# Substitutions in an antibody Fv against a Pseudomonas Nudix protein

The target was a Nudix hydrolase domain-containing protein from Pseudomonas. Its site comprised strands rich in aliphatic side chains, together with neighbouring loops and helices.

Target sequence: MSGKERRYKARATIICLRSGKVLLVRKKGGKWNFPGGTVEAGEQPVQAAARELEEETRLRCLGLLQLCSVEVGNIVHHVFTTQFDDYTEAVADNEIVACKWVRREQLDGTALTANATALMLRRLPALCAG

Starting design: VH: QVQLKESGPGLVAPSQSLSITCTVSGFSITNAYFHWVRQPPGKGLEWLGMMWPGGVTLYNSALKSRLSISKDNSKSQVFLKMNSLQTDDTAMYYCASYHWDGSILLAYWGQGTSVTVSS VL: DIVMTQSPSSLAMSVGQKVTMNCKSSQSVLIEFLGINFLAWYQQKPGQSPKLLIYFASIRASGVPDRFIGSGSGTDFTLTISSVEAEDLADYFCQQTLKSPYTFGGGTKVEIK

A model of the two together, with the target as the first chain:
Amino acid sequence: MSGKERRYKARATIICLRSGKVLLVRKKGGKWNFPGGTVEAGEQPVQAAARELEEETRLRCLGLLQLCSVEVGNIVHHVFTTQFDDYTEAVADNEIVACKWVRREQLDGTALTANATALMLRRLPALCAG
Amino acid sequence: QVQLKESGPGLVAPSQSLSITCTVSGFSITNAYFHWVRQPPGKGLEWLGMMWPGGVTLYNSALKSRLSISKDNSKSQVFLKMNSLQTDDTAMYYCASYHWDGSILLAYWGQGTSVTVSS
Amino acid sequence: DIVMTQSPSSLAMSVGQKVTMNCKSSQSVLIEFLGINFLAWYQQKPGQSPKLLIYFASIRASGVPDRFIGSGSGTDFTLTISSVEAEDLADYFCQQTLKSPYTFGGGTKVEIK
Repeated sequence: MSGKERRYKARATIICLRSGKVLLVRKKGGKWNFPGGTVEAGEQPVQAAARELEEETRLRCLGLLQLCSVEVGNIVHHVFTTQFDDYTEAVADNEIVACKWVRREQLDGTALTANATALMLRRLPALCAG
Repeated sequence: QVQLKESGPGLVAPSQSLSITCTVSGFSITNAYFHWVRQPPGKGLEWLGMMWPGGVTLYNSALKSRLSISKDNSKSQVFLKMNSLQTDDTAMYYCASYHWDGSILLAYWGQGTSVTVSS
Repeated sequence: DIVMTQSPSSLAMSVGQKVTMNCKSSQSVLIEFLGINFLAWYQQKPGQSPKLLIYFASIRASGVPDRFIGSGSGTDFTLTISSVEAEDLADYFCQQTLKSPYTFGGGTKVEIK
């Protein structure tokens, strides 16, 4: 058995797109992040992504496309994307107190978590190239 | 070693159904994306459909009324079924898998299986 | 459906020459937020199945030699073989992977003189 999963926590992160906007979620007192959460024991990353998305936003999607898996600190992030129709609304649920759809240019002025910031600064193609 | 191997009927009469089995060895299929693609003799490639790791399917809309993709994780097999075959369904049929190993995308294609639709 | 158009349909080159082939999509395959073009290139040698060469327009798949270079964005893409080798005799196909059906181009046949 590889020790890869034992040495690092694994998280699923979903970049949800709608007409040039991305979905952000926020916990009470926290900064804005992409929807996501910990990959649980016995769970595949794509299953974690779908589960966390529905738990946090009530959104269900047909399929999630994996873009990459990247190490940020001691956490392995499995990054997924999906697209929604223009009028899709997210409903904050579970520990999430707010959801919003923001344009790319608005992100520079948004208080993002360290994980969300790291993903944005590294640009996904460079992270996927290894 | 990783191997995908398609097994199908070879010759099929018009209006009959096609069943192709893709048998996978060398990795677990539970976390892989699977695609079916066909190629008529001497022609290009046509995407037929896919299955996400969790079993959700998506089909080429031009064909979706005739297509079904399923899998059996315990047997490491992925299945394509296509109904109501016509002569223009004659092609080489491929299964392909994609999965991530860390930051590296691994893609594997089977050797293909030839299907001829003829009376 | 997104139509993928490849050119030229065929070409013949001597070993060591640079090969350039083009792929145009009828709609942009770039998702600007991600900075990702959902465009792949495949090689199909005679009698063989396709092999992934390039994904996301410019990222080489595992085991693909450095001589294969993908470039372009939006609707216009190029596959370059910087110094062609005899083993590169194949058909080359682009595929968009943005919008179902995930359509392929008609191919470019590369022959070695």

All structures and outcomes described here were predicted computationally, and none was measured. Binder residues carry H: (heavy chain) or L: (light chain), and target residues have no prefix. Numbering is sequential along each chain.

## 1. H:N31D/H:L58P

H:N31D/H:L58P scored far below the starting design. H:N31 in CDR-H1 had rested against Q44, whereas H:L58 in CDR-H2 had no consistent partner. The mutant could not be placed reliably on the target. Either the new charge or proline's backbone constraint may have been responsible.

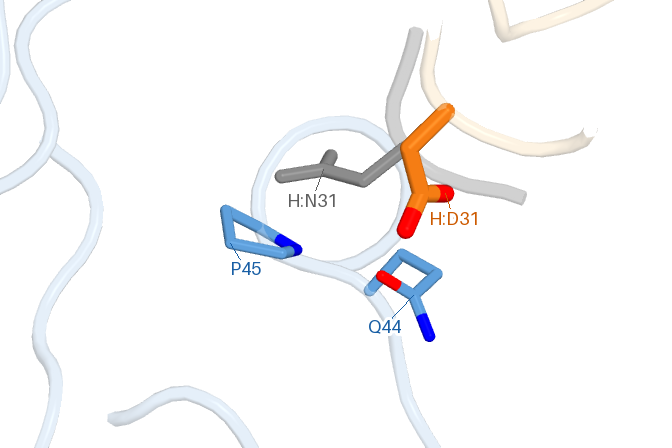
H:N31D beside Q44 and P45, with the old side chain gray, the new one orange and target residues blue. Each close-up shows one of several predicted models, with close polar atoms joined by dashes; the text follows the consensus of the predictions, so the two can differ.

## 2. H:V56Y/L:I31T/L:L34F

H:V56Y/L:I31T/L:L34F also scored far below the start. H:V56 in CDR-H2 had touched L62. In CDR-L1, L:I31 had met L17, and L:L34 had nestled among I15, L17, L67, T81 and L124. A rigid ring may fit that patch poorly, but no dependable complex emerged to show it.

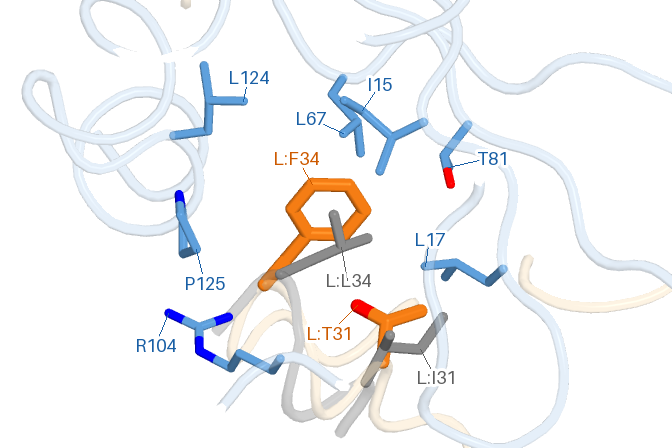
L:L34F and L:I31T with I15, L17, L67, T81 and L124.

## 3. H:T57W/L:F33L/L:F56L

With H:T57W/L:F33L/L:F56L, the design scored far below the start. L:F33 in CDR-L1 had contacted I15, L17, V22, F34, R104, L107 and M120, and L:F56 in CDR-L2 had covered L67. H:T57 in CDR-H2 had made no lasting contact. The mutant's placement was uncertain, leaving the cause unresolved.

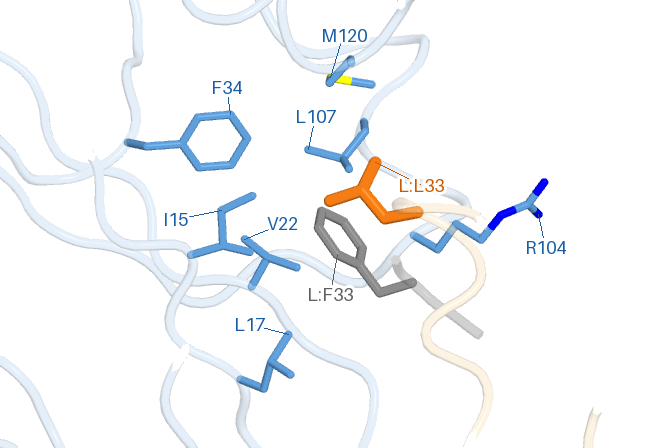
L:F33L among I15, L17, V22, F34, R104, L107 and M120.

## 4. L:I36T/L:F56H

L:I36T/L:F56H scored far below the start. Both original residues had lain against L67, and L:I36 in CDR-L1 also reached L124 and P125. No reliable binding mode was found, possibly because more polar side chains suited this nonpolar surface poorly.

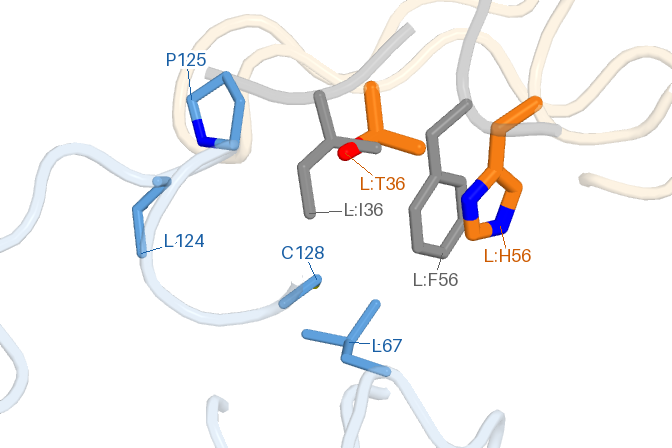
L:I36T and L:F56H near L67, L124, P125 and C128.

## 5. L:F33D

The single substitution L:F33D scored far below the start. Phenylalanine had occupied a largely hydrophobic cluster, with its backbone hydrogen-bonded to R104. The mutant had no well-defined placement. Burying a carboxylate there was probably costly despite the nearby arginine.

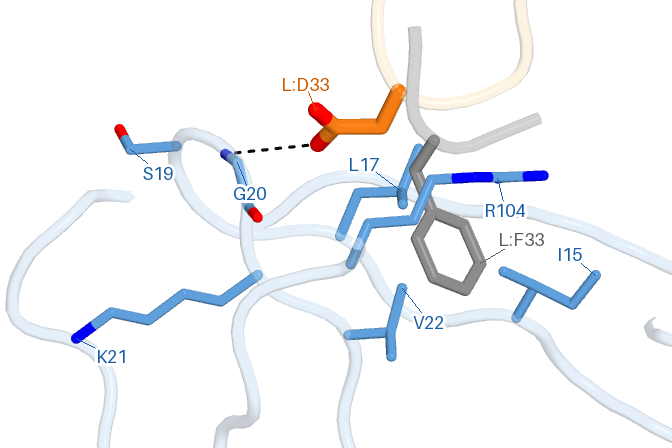
L:F33D with I15, L17, G20, K21, V22 and R104.

## 6. L:L34V/L:I59Y

L:L34V/L:I59Y scored far below the start, which remained the current lead. Valine shortened the side chain facing I15, L17 and L124, while tyrosine enlarged the CDR-L2 residue that had met P125 and A129. Lost reach or crowding could explain this, but the modelled complex was too uncertain to tell.

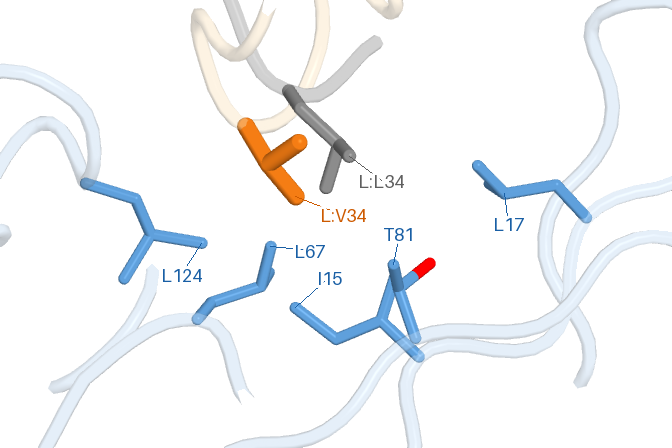
L:L34V with I15, L17, L67, T81 and L124.

## 7. L:F33L

On its own, L:F33L scored above the start and became the current lead. Leucine kept L17, V22 and R104, but exchanged the ring's other partners for G20 and K21. Elsewhere, H:P53 lost contact with V46. A smaller hydrophobic residue may have settled more easily beside this turn. The result also implicated the accompanying substitutions, or their combination with this one, in mutant 3.

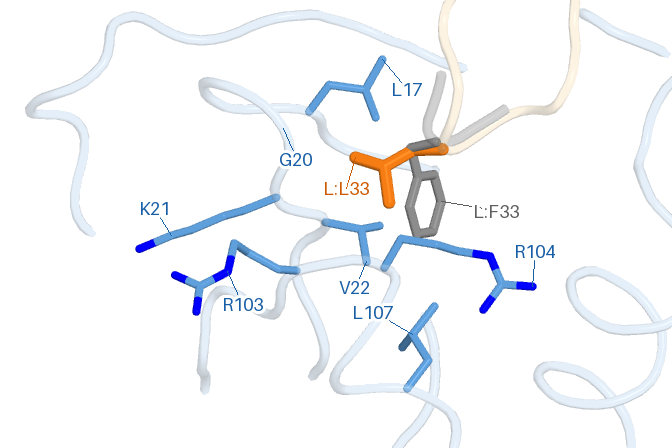
L:F33L with L17, G20, K21, V22 and R104.

## 8. H:W52F/H:G102Q

H:W52F/H:G102Q scored above the current lead and was carried forward. In CDR-H2, H:F52 retained G63 and L64 but gave up tryptophan's contact with L65. In CDR-H3, H:Q102 bonded to S69 through its backbone, as glycine had, and H:S103 gained a main-chain hydrogen bond with S69. Better backbone pairing may have helped, although neither substitution was tested alone.

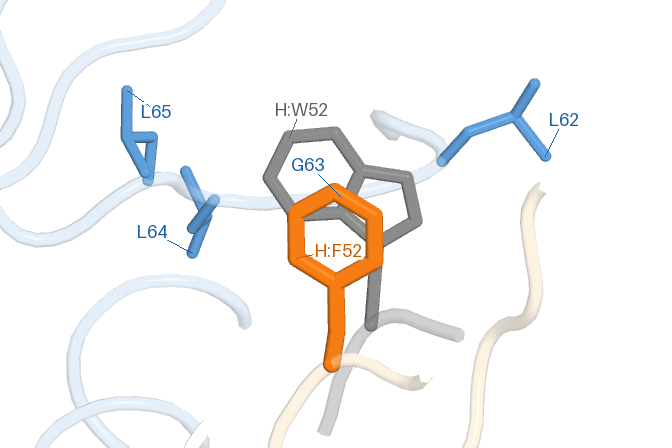
H:W52F beside L62, G63, L64 and L65.

## 9. L:I36L/L:Y55R

Adding L:I36L/L:Y55R gave a mutant that scored above the current lead and replaced it. L:L36 preserved isoleucine's contacts with L67, L124 and P125. Framework residue L:Y55 had lacked a stable partner, whereas L:R55 hydrogen-bonded to the L67 backbone. The bond between H:S103 and S69 disappeared. Arginine's long reach to the strand plausibly contributed, though its effect was not isolated.

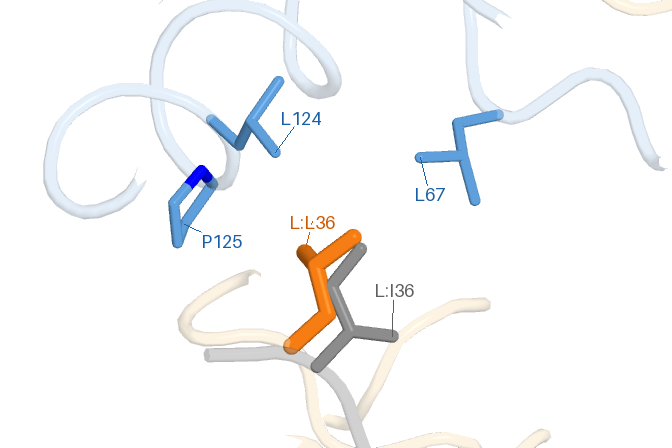
L:I36L with L67, L124 and P125.

## 10. L:L34F/L:L36Y

L:L34F/L:L36Y scored far below the current lead. L:Y36 kept leucine's partners, adding C128 and a hydrogen bond to the L124 backbone. However, L:F34 lost L17 and L67, while neighbouring L:L33 traded L17, G20 and K21 for V22. The added bulk probably displaced CDR-L1, outweighing the new contacts.

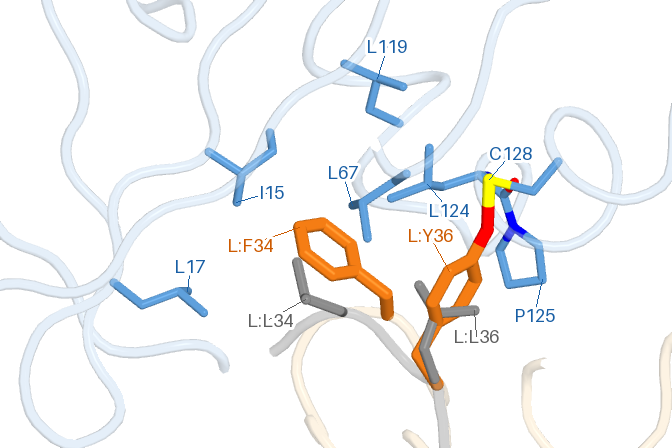
L:L34F and L:L36Y with I15, L17, L67, L124, P125 and C128.

## 11. H:V56Y/H:W100F/L:G35F

H:V56Y/H:W100F/L:G35F scored above the current lead, and all three substitutions were kept. H:Y56 still met L62, and H:F100 in CDR-H3 still lay along Q66, L67 and C68. In CDR-L1, L:G35 had only grazed P125, whereas L:F35 spread across R104, L121, R122 and P125. L:L34 lost L67. Wider coverage of the helices may have helped, but the contributions could not be separated.

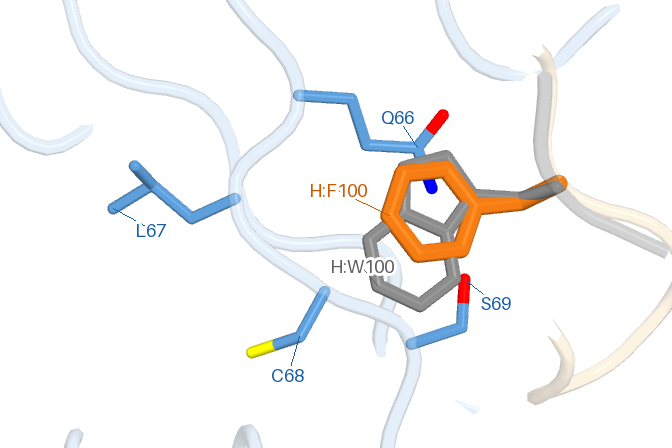
H:W100F beside Q66, L67, C68 and S69.

## 12. L:F35S

L:F35S scored about level with the current lead and was not adopted. Serine lost L121, retained R122 and P125, and hydrogen-bonded to R104. That polar contact may have offset the reduced packing, so a ring appeared unnecessary here.

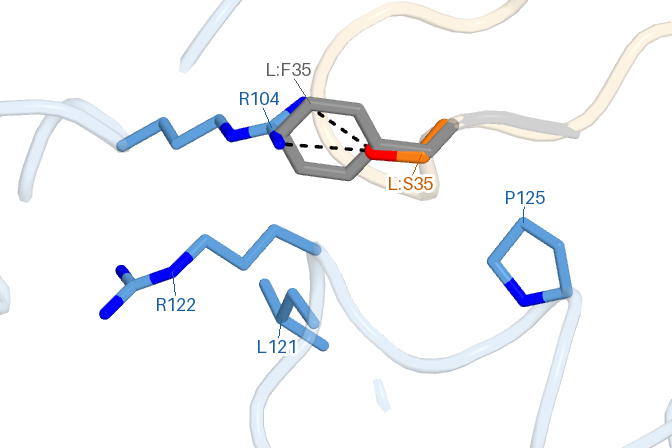
L:F35S with R104, L121, R122 and P125.

## 13. H:F52W/L:R55K

The H:F52W/L:R55K mutant scored far below the current lead. L:K55 bonded to the backbone of C128 instead of L67. H:W52 added L65 and replaced packing against L64 with a bond to its backbone. Meanwhile, H:Y33 in CDR-H1 lost L64, L65 and its bond to the Q66 backbone. The interface apparently shifted along the strand, and new contacts from H:Y56 and H:S103 did not compensate.

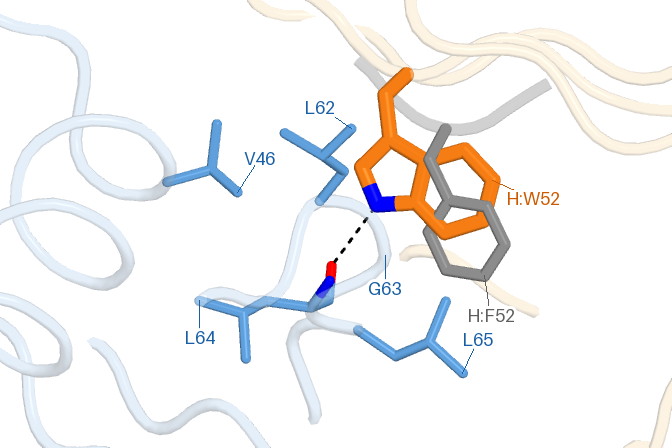
H:F52W with V46, L62, G63, L64 and L65.

## 14. L:I31F/L:L34A

L:I31F/L:L34A scored below the current lead. L:F31 maintained the contact with L17, but L:A34 gave up leucine's packing against I15, L17 and L124, merely brushing the helix. L:L33 lost K21, while H:F52 gained L65 and H:Y56 gained G63. An underfilled hydrophobic patch was a likely explanation.

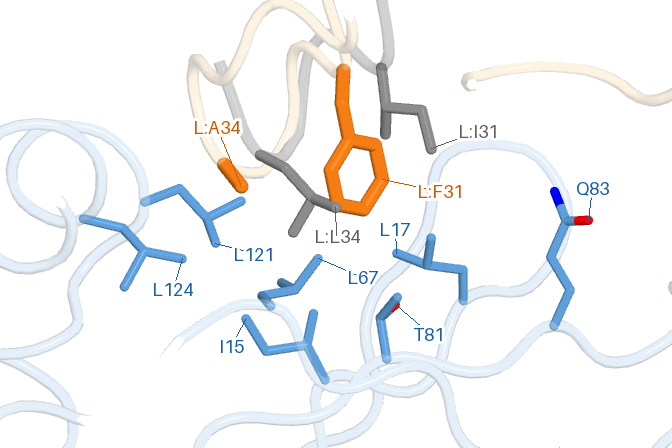
L:L34A and L:I31F with I15, L17, L121 and L124.

## 15. H:F100Y/L:I31K

H:F100Y/L:I31K scored roughly the same as the current lead, which was retained. H:Y100 exchanged packing against L67 for a bond to its backbone and reached S69. L:K31 kept L17 and hydrogen-bonded to Q83. Elsewhere, H:F52 gained L65, L:L34 regained L67 and L:L33 lost K21. The cost of removing water from the polar groups may have cancelled the new bonds.

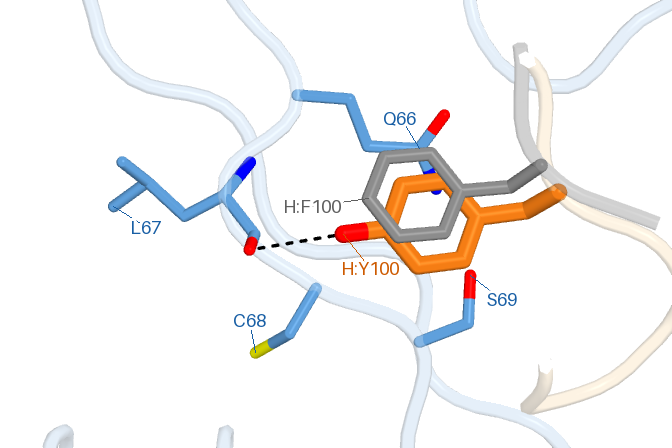
H:F100Y beside Q66, L67, C68 and S69.

## Final design and target preferences

Mutant 11 was the best overall, scoring far above the start with a confidently predicted interface. It carried H:W52F/H:V56Y/H:W100F/H:G102Q and L:F33L/L:G35F/L:I36L/L:Y55R.

Final design: VH: QVQLKESGPGLVAPSQSLSITCTVSGFSITNAYFHWVRQPPGKGLEWLGMMFPGGYTLYNSALKSRLSISKDNSKSQVFLKMNSLQTDDTAMYYCASYHFDQSILLAYWGQGTSVTVSS VL: DIVMTQSPSSLAMSVGQKVTMNCKSSQSVLIELLFLNFLAWYQQKPGQSPKLLIRFASIRASGVPDRFIGSGSGTDFTLTISSVEAEDLADYFCQQTLKSPYTFGGGTKVEIK

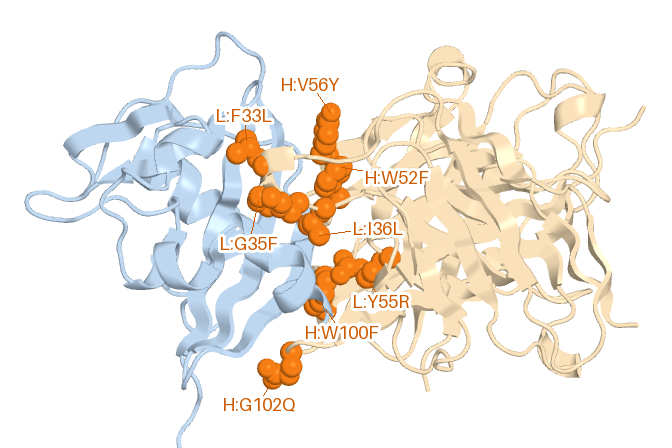
The final complex, with the target pale blue, the binder pale orange and side chains that differ from the start as orange spheres.

The predictions favored leucines at L:33, L:34 and L:36, together covering I15, L17, L67, L124 and P125, with hydrophobic L:F56 and L:I59 alongside. L:35 accepted either phenylalanine or serine against the helices.

From L62 to S69, they favored aromatic packing combined with hydrogen bonds to the target backbone. H:Y33, H:F52, H:Y56 and H:F100 supplied the rings, while H:Y33, L:R55 and the H:Q102 main chain supplied the bonds. Tyrosine at H:100 and lysine at L:31 were tolerated together.

The clearest feature to avoid was aspartate at L:33. Smaller or aromatic residues at L:34, threonine or tyrosine at L:36, replacement of L:F56, and H:F52W/L:R55K were also disfavored, although that evidence came only from combined substitutions.